# Side-chain replacements in a minibinder against a DUF3224 protein

The target is a DUF3224 domain-containing protein from Pseudomonadota, and the binder is a minibinder of 77 residues.

Target sequence: MHATGHFDVKVTPQTPDNPQARASGLARLSLDKQFHGDLDATSQGEMLAAGDGTTSGAYVALEKVTGKLHGRSGTFVLVHRALMVDGTPQEWTVVVVPGSGTGELAGLAGTMTITIAGGKHSYDLGYALPAR

Starting binder sequence: MSREERAAYDLAKSEAKGATLYPRKLRRGGRTLVVVEVRMPNGLVYDVTYVIEGGDITFLGVVLLSPEEARRQARAR

Co-folded model of the target and the binder:
Amino acid sequence: MHATGHFDVKVTPQTPDNPQARASGLARLSLDKQFHGDLDATSQGEMLAAGDGTTSGAYVALEKVTGKLHGRSGTFVLVHRALMVDGTPQEWTVVVVPGSGTGELAGLAGTMTITIAGGKHSYDLGYALPAR
Amino acid sequence: MSREERAAYDLAKSEAKGATLYPRKLRRGGRTLVVVEVRMPNGLVYDVTYVIEGGDITFLGVVLLSPEEARRQARAR
């Protein structure tokens, strides 16, 4: 199954307010999304990022999605990770965290591809649900 | 402002409510990058970097700037 559409995102950097954040100097950002299309949902998440932003770096993120996937109601969590080497994204994945689905989305598994063009974030979630 | 800088500016503007934005284009390893300095209303400053190829924009990373780094970067503009 594939769910497609676009999303809006707000990215807000966080003040380092605990000893680990101050010691590490990692960029910490909140993410708020509104998904449109086959995934009709909102999400809230956090990102940690490291590197020089021009040659090499990494980010990870987790976000909880709440809403409807092809009309099925529930929640699930997406995990992002990316490694950038010499200006090239590598190991960039966005995956449904196994076991995170609730409600009608229990047992959800999938991988999301994100494309950015013309200021628009488009998604394609390839997913599966258990037979029930 | 180049086409690449405009594209990155518009993307960062859509993502960072109320920010003041300063894009700069650069080349790395044969790729076009745009670093957008983002000055938030709450006083935080960060650089977001995108790679731009064939009309596609890829997020590369974010670096949070200390106040001293932010002042230095502003003077260099």

The site consists of target strands and adjoining loops. The binder's first helix meets target Val9, Val11, Ile116 and His121, and its middle strands cover target Pro13. Its fourth strand runs from target Ile116 past Trp92, Met47 and Tyr59 to Ala27.

All structures and changes in binding described here are computed predictions, unconfirmed by measurement. Each round compares a variant with the template, the best design up to that point.

## Round 1: I57V

Carrying I57V, the binder forms a predicted interaction that matches the template's. Binder Ile57 rests against target Ile116 and shares a backbone hydrogen bond with it, whereas the shorter valine only grazes it. The contacts do not explain why this loss is tolerated. The template is unchanged.

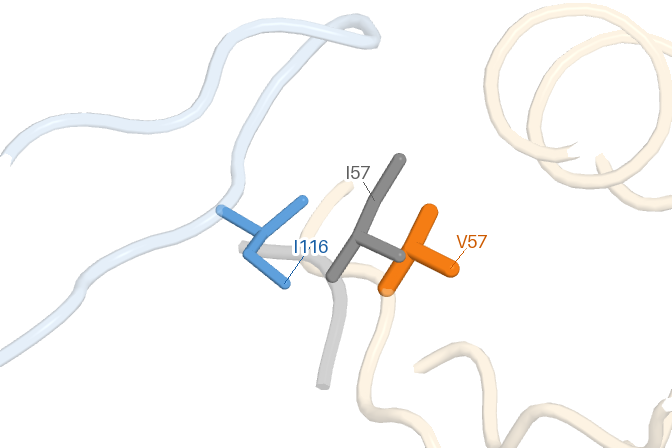
I57V beside target Ile116, with the old side chain in gray, the new one in orange and the target in blue. Each close-up shows one of several predicted models, with close polar atoms joined by dashes; the text goes by what most predictions agree on, which may be fewer bonds.

## Round 2: L44P

After L44P, the binder is expected to hold the target about as tightly as the template does. Leucine and proline both lie against target Pro13, so a compact nonpolar ring apparently serves this contact as well as a branched chain. Leu44 stays.

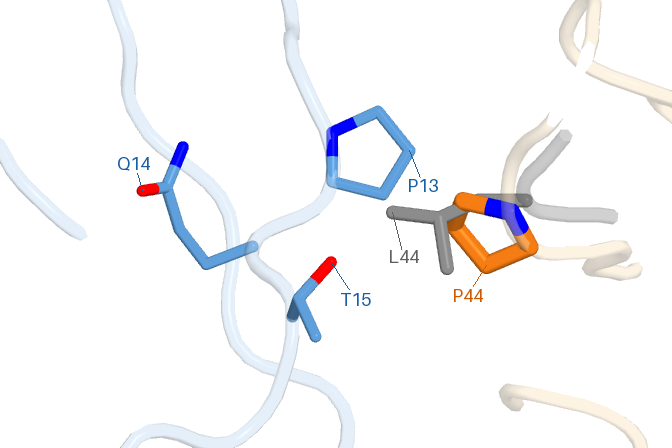
L44P beside target Pro13, Gln14 and Thr15.

## Round 3: E15L

Versus the template, E15L is predicted to bind worse. Binder Glu15 touches target Val9, hydrogen-bonds to His121 and pairs its backbone with that of Val11. Leucine cannot form side-chain hydrogen bonds, which may account for the decline, but the variant cannot be placed reliably on the target. Glu15 is retained.

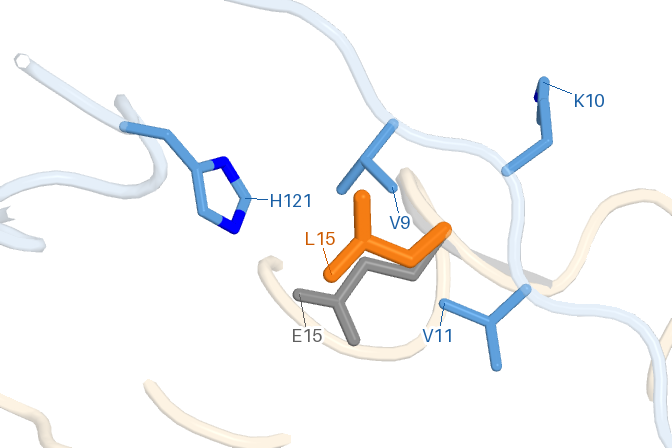
E15L laid onto the template's pose, with target Val9, Lys10, Val11 and His121.

## Round 4: D56L

Carrying D56L, the binder forms a far stronger predicted interaction than the template does. Binder Asp56 only brushes target Thr115 and Ile116, and leucine extends this light contact to Ala117. Elsewhere, binder Leu44 gains contact with target Thr15, and binder Leu60 with target Pro89.

Removing a charge beside a largely nonpolar stretch of strand may lower the cost of shedding water, although the contacts hardly explain so large a gain. This variant becomes the template.

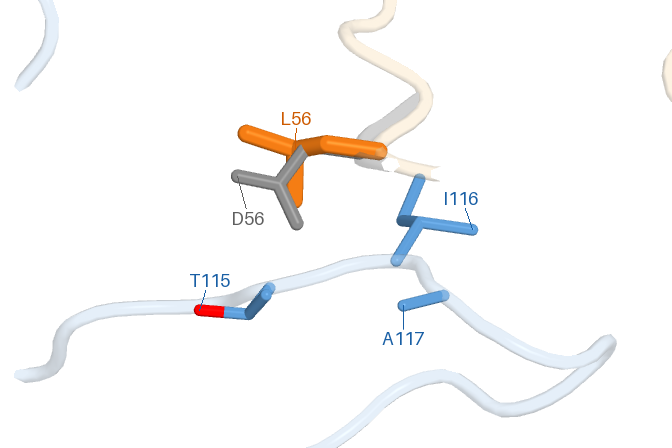
D56L beside target Thr115, Ile116 and Ala117.

## Round 5: V63R

After V63R, the modelled binder holds the target more loosely than the template does. Binder Val63 fits against target Gly51 and Gly53, while arginine shifts to Asp52 and Gly53. A compact side chain probably suits this exposed backbone better than a long charged one, even with an aspartate nearby. Val63 stays.

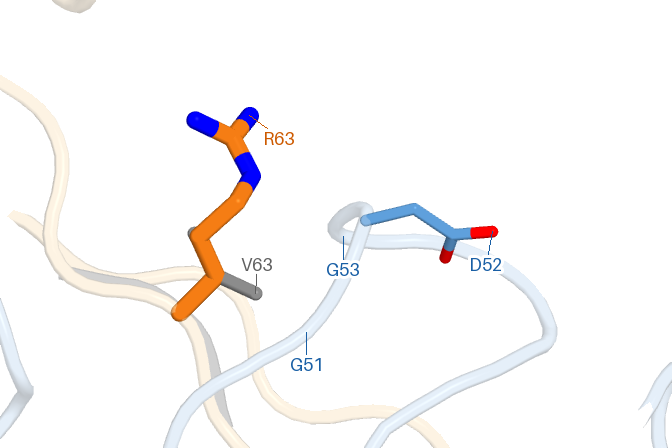
V63R beside target Gly51, Asp52 and Gly53.

## Round 6: G55D

Versus the template, G55D is predicted to bind equally well. At this binder loop position, glycine and aspartate alike only skim target Ile116, Ala117 and Gly118, so the carboxylate seems to find no partner. The replacement is not kept.

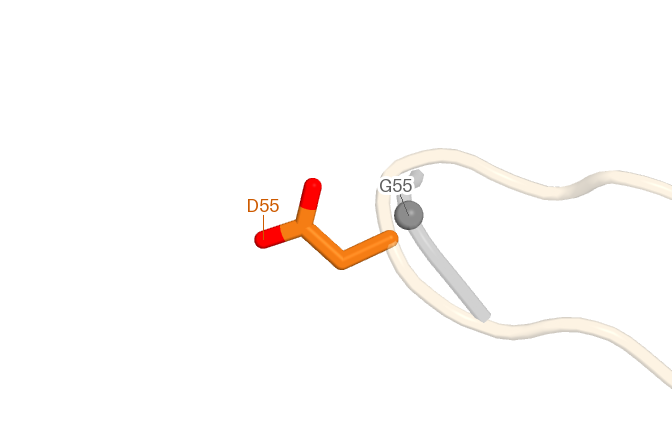
G55D, with no target residue close enough to be drawn.

## Round 7: A16Y

Carrying A16Y, the binder forms a stronger computed interaction than the template does. Binder Ala16, in the loop after the first helix, scarcely reaches target Val11. Tyrosine lies against target Val11, Pro13 and Leu29, and its broad ring plausibly covers a nonpolar patch that a methyl group cannot span.

Nearby, binder Tyr46 gains contact with target Ala27, while binder Val62 gives up target Leu29. The new template carries D56L and A16Y.

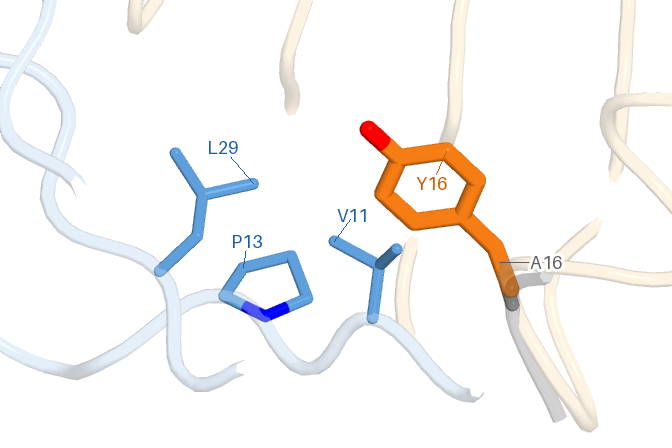
A16Y beside target Val11, Pro13 and Leu29.

## Round 8: G55D

After G55D, the binder is expected to hold on about as tightly as the updated template. Asp55 now makes a backbone hydrogen bond with target Gly118, which glycine only approaches. The bond does not involve the carboxylate and brings no evident benefit, so Gly55 remains.

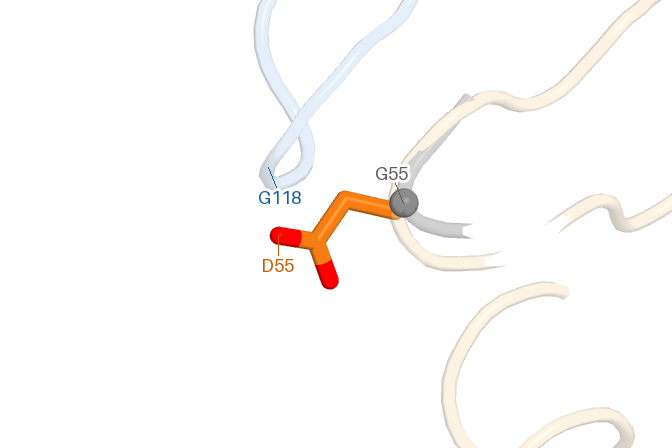
G55D beside target Gly118.

## Round 9: V35Q

Versus the template, V35Q binds equally well in the prediction. Val35, on the binder's second strand, lightly touches target Gly53 and Thr54, and glutamine hydrogen-bonds to the Gly53 backbone. Such a bond may simply replace one made with water. The template keeps Val35.

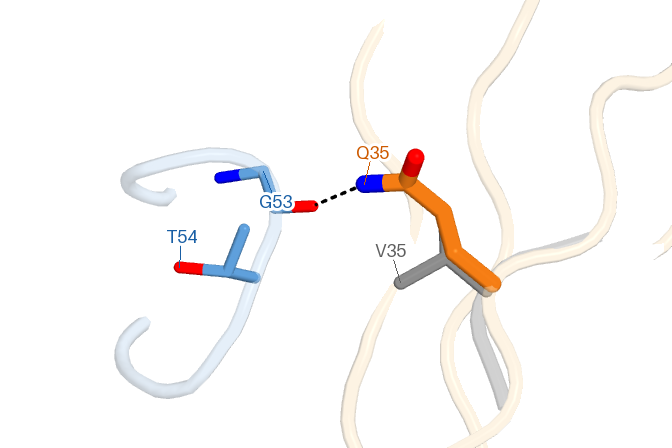
V35Q beside target Gly53 and Thr54.

## Round 10: G55I

Carrying G55I, the binder forms a modelled interaction on a par with the template's. In place of glycine's glancing contacts, isoleucine leans on target Ala117 and makes a backbone hydrogen bond with Gly118. Added nonpolar surface appears to be worth little here, and the replacement is set aside.

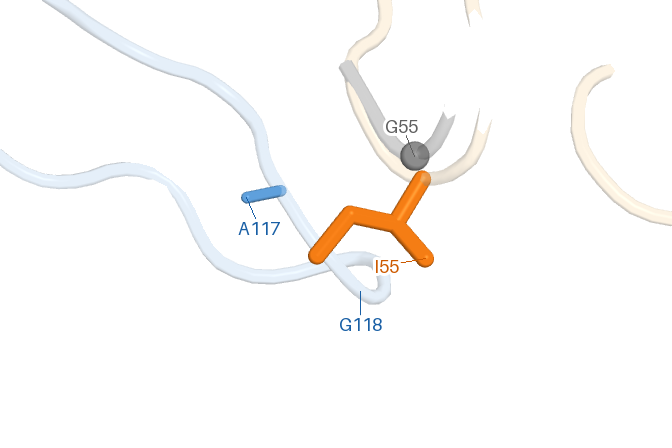
G55I beside target Ala117 and Gly118.

## Round 11: R28Y

After R28Y, the binder is predicted to hold the target about as tightly as before. Arg28, on the binder's first strand, touches and hydrogen-bonds to target Thr55. Tyrosine still touches Thr55 but bonds to target Asp86 instead, apparently an even exchange. The template is unchanged.

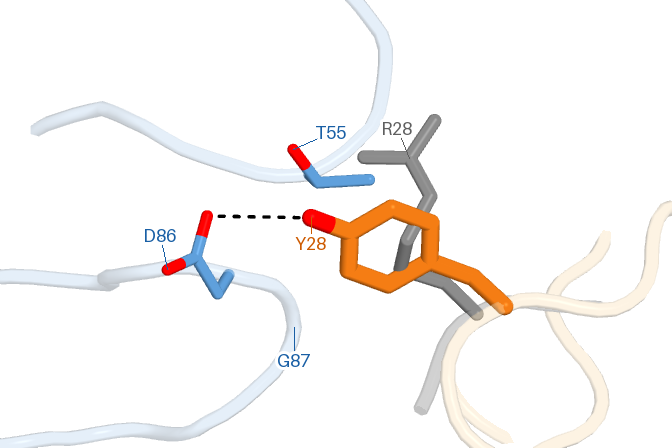
R28Y beside target Thr55, Asp86 and Gly87.

## Round 12: S14W and L44T

Versus the template, S14W with L44T is predicted to bind far worse. In the binder's first helix, Ser14 only grazes target Val9, and tryptophan adds just a faint contact with Asp8. On the third strand, Leu44 covers target Pro13, Gln14 and Thr15, whereas threonine makes no lasting contact.

Losing that nonpolar cover is a plausible cause, but the bulky tryptophan may also contribute, and neither replacement is tested alone. Both are dropped.

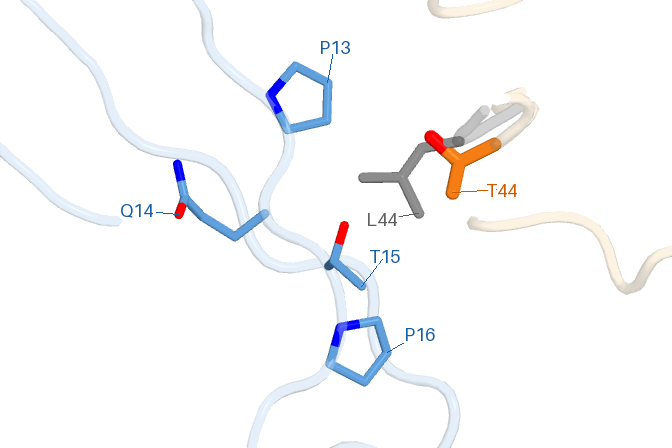
L44T beside target Pro13, Gln14, Thr15 and Pro16.

## Round 13: M40N and V51L

Carrying M40N and V51L, the binder forms a stronger predicted interaction than the template does. On the second strand, Asn40 keeps methionine's contact with target Pro13, and neighbouring binder Asn42 gains a hydrogen bond to the Pro13 backbone. On the third strand, Val51 has no persistent target contact, while the longer leucine just reaches target Gly87.

The gain could come from either region or both. The pair joins the template.

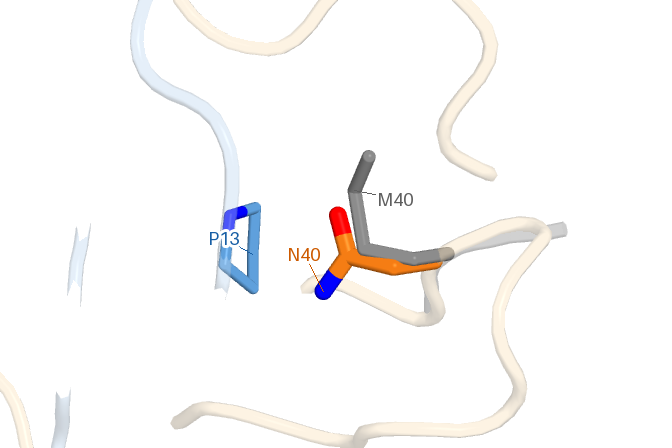
M40N beside target Pro13.

## Round 14: K17P

After K17P, the modelled binder holds on about as tightly as the template does. Lysine and proline at this loop position both rest against target Lys10, suggesting that the contact needs neither charge nor length. Lys17 stays.

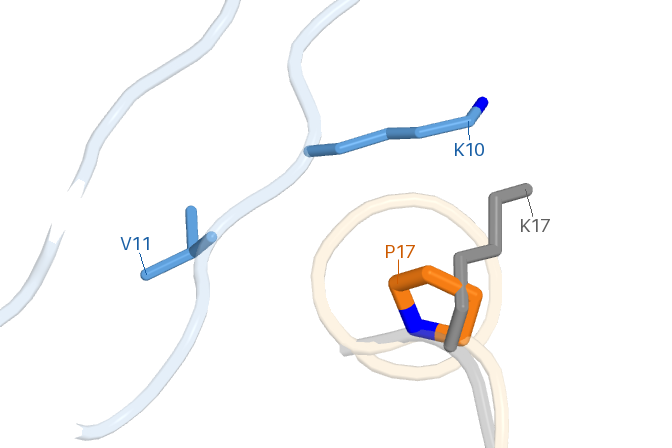
K17P beside target Lys10 and Val11.

## Round 15: G55D

Versus the current template, G55D is again predicted to bind equally well. Aspartate turns glycine's light touch on target Gly118 into a backbone hydrogen bond, as in round 8, and is not carried forward.

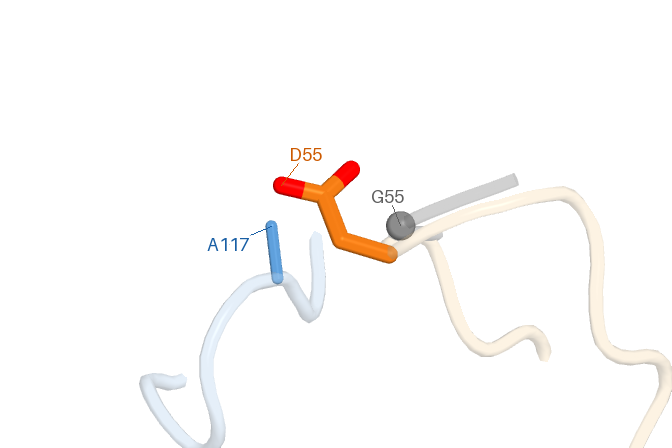
G55D beside target Ala117.

## Round 16: G29N

Carrying G29N, the binder forms a computed interaction that matches the template's. Gly29, in a binder loop, has no stable target contact, while asparagine hydrogen-bonds to the backbone and side chain of target Asp86. The cost of dehydrating these groups may cancel the benefit. Gly29 is retained.

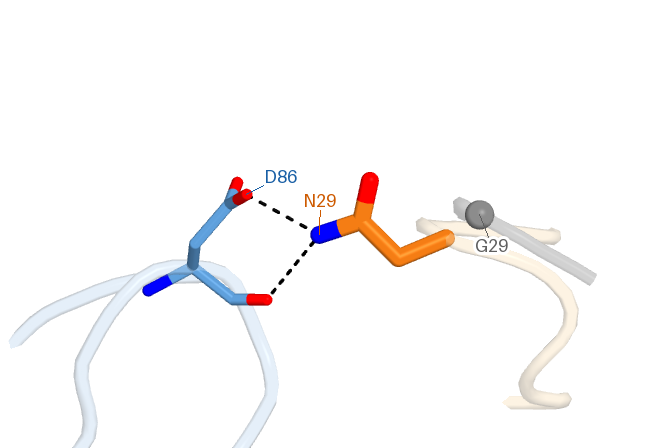
G29N beside target Asp86.

## Round 17: Y46R

After Y46R, the binder is expected to hold the target far more loosely than the template does. Tyr46, on the binder's third strand, lies against target Pro13, Ala27 and Leu29 and hydrogen-bonds to the backbone of target Arg28. Arginine keeps only the Pro13 contact and brings a charge to a nonpolar patch, which is probably costly. Tyr46 stays.

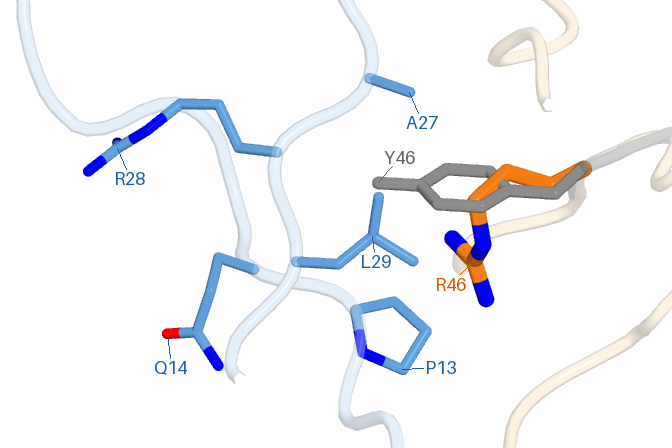
Y46R beside target Pro13, Ala27, Arg28 and Leu29.

## Round 18: Y46I

Versus the template, Y46I is predicted to bind equally well. Isoleucine also keeps only the contact with target Pro13, and binder Tyr16 loses its contacts with target Pro13 and Leu29. Since isoleucine gives up the same contacts as arginine without penalty, arginine's charge is the likelier cause of the previous result. The template is unchanged.

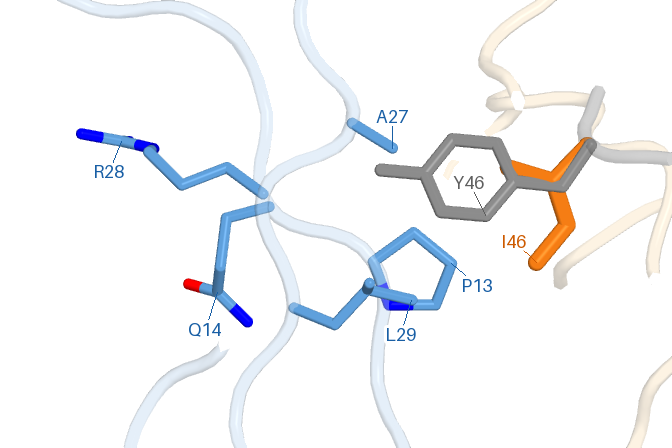
Y46I beside target Pro13, Ala27, Arg28 and Leu29.

## The final design: A16Y, M40N, V51L and D56L

The best design in the series is the template from round 13. It is predicted to bind far better than the starting design, and its interface is modelled with confidence.

Final binder sequence: MSREERAAYDLAKSEYKGATLYPRKLRRGGRTLVVVEVRNPNGLVYDVTYLIEGGLITFLGVVLLSPEEARRQARAR

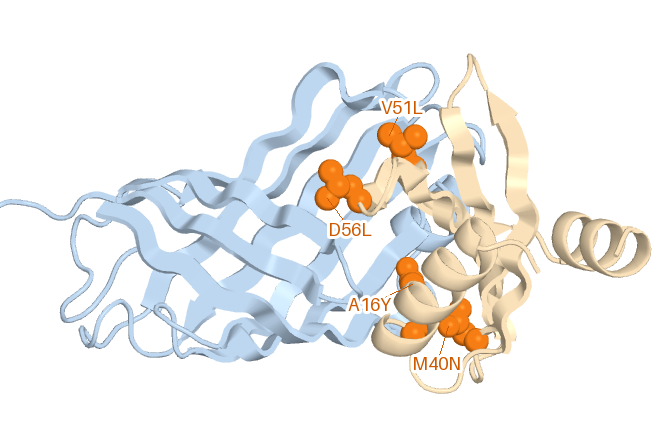
The whole final complex, with the target in pale blue, the binder in pale orange and the side chains that differ from the start as orange spheres.

## What this target wants from a binder

The predictions favor nonpolar cover over target Val11, Pro13, Ala27 and Leu29. On the binder, this means tyrosine rather than alanine at 16, leucine or proline at 44, and tyrosine or isoleucine at 46. They also favor Glu15 facing target His121, and Asn40 with Leu51, tested only as a pair.

Along the binder's fourth strand, leucine is strongly preferred to aspartate at 56, and compact valine suits position 63. Binder Ile57, Phe59, Leu60, Val62 and Leu64 supply further nonpolar contact in the model, although of these only 57 is varied, and it tolerates valine.

The predictions disfavor arginine at 46 or 63, leucine at 15, and Trp14 combined with Thr44. The replacements tried at binder positions 17, 28, 29, 35 and 55 leave predicted binding about level even when they add hydrogen bonds, so an extra contact alone is little reason to expect a tighter complex.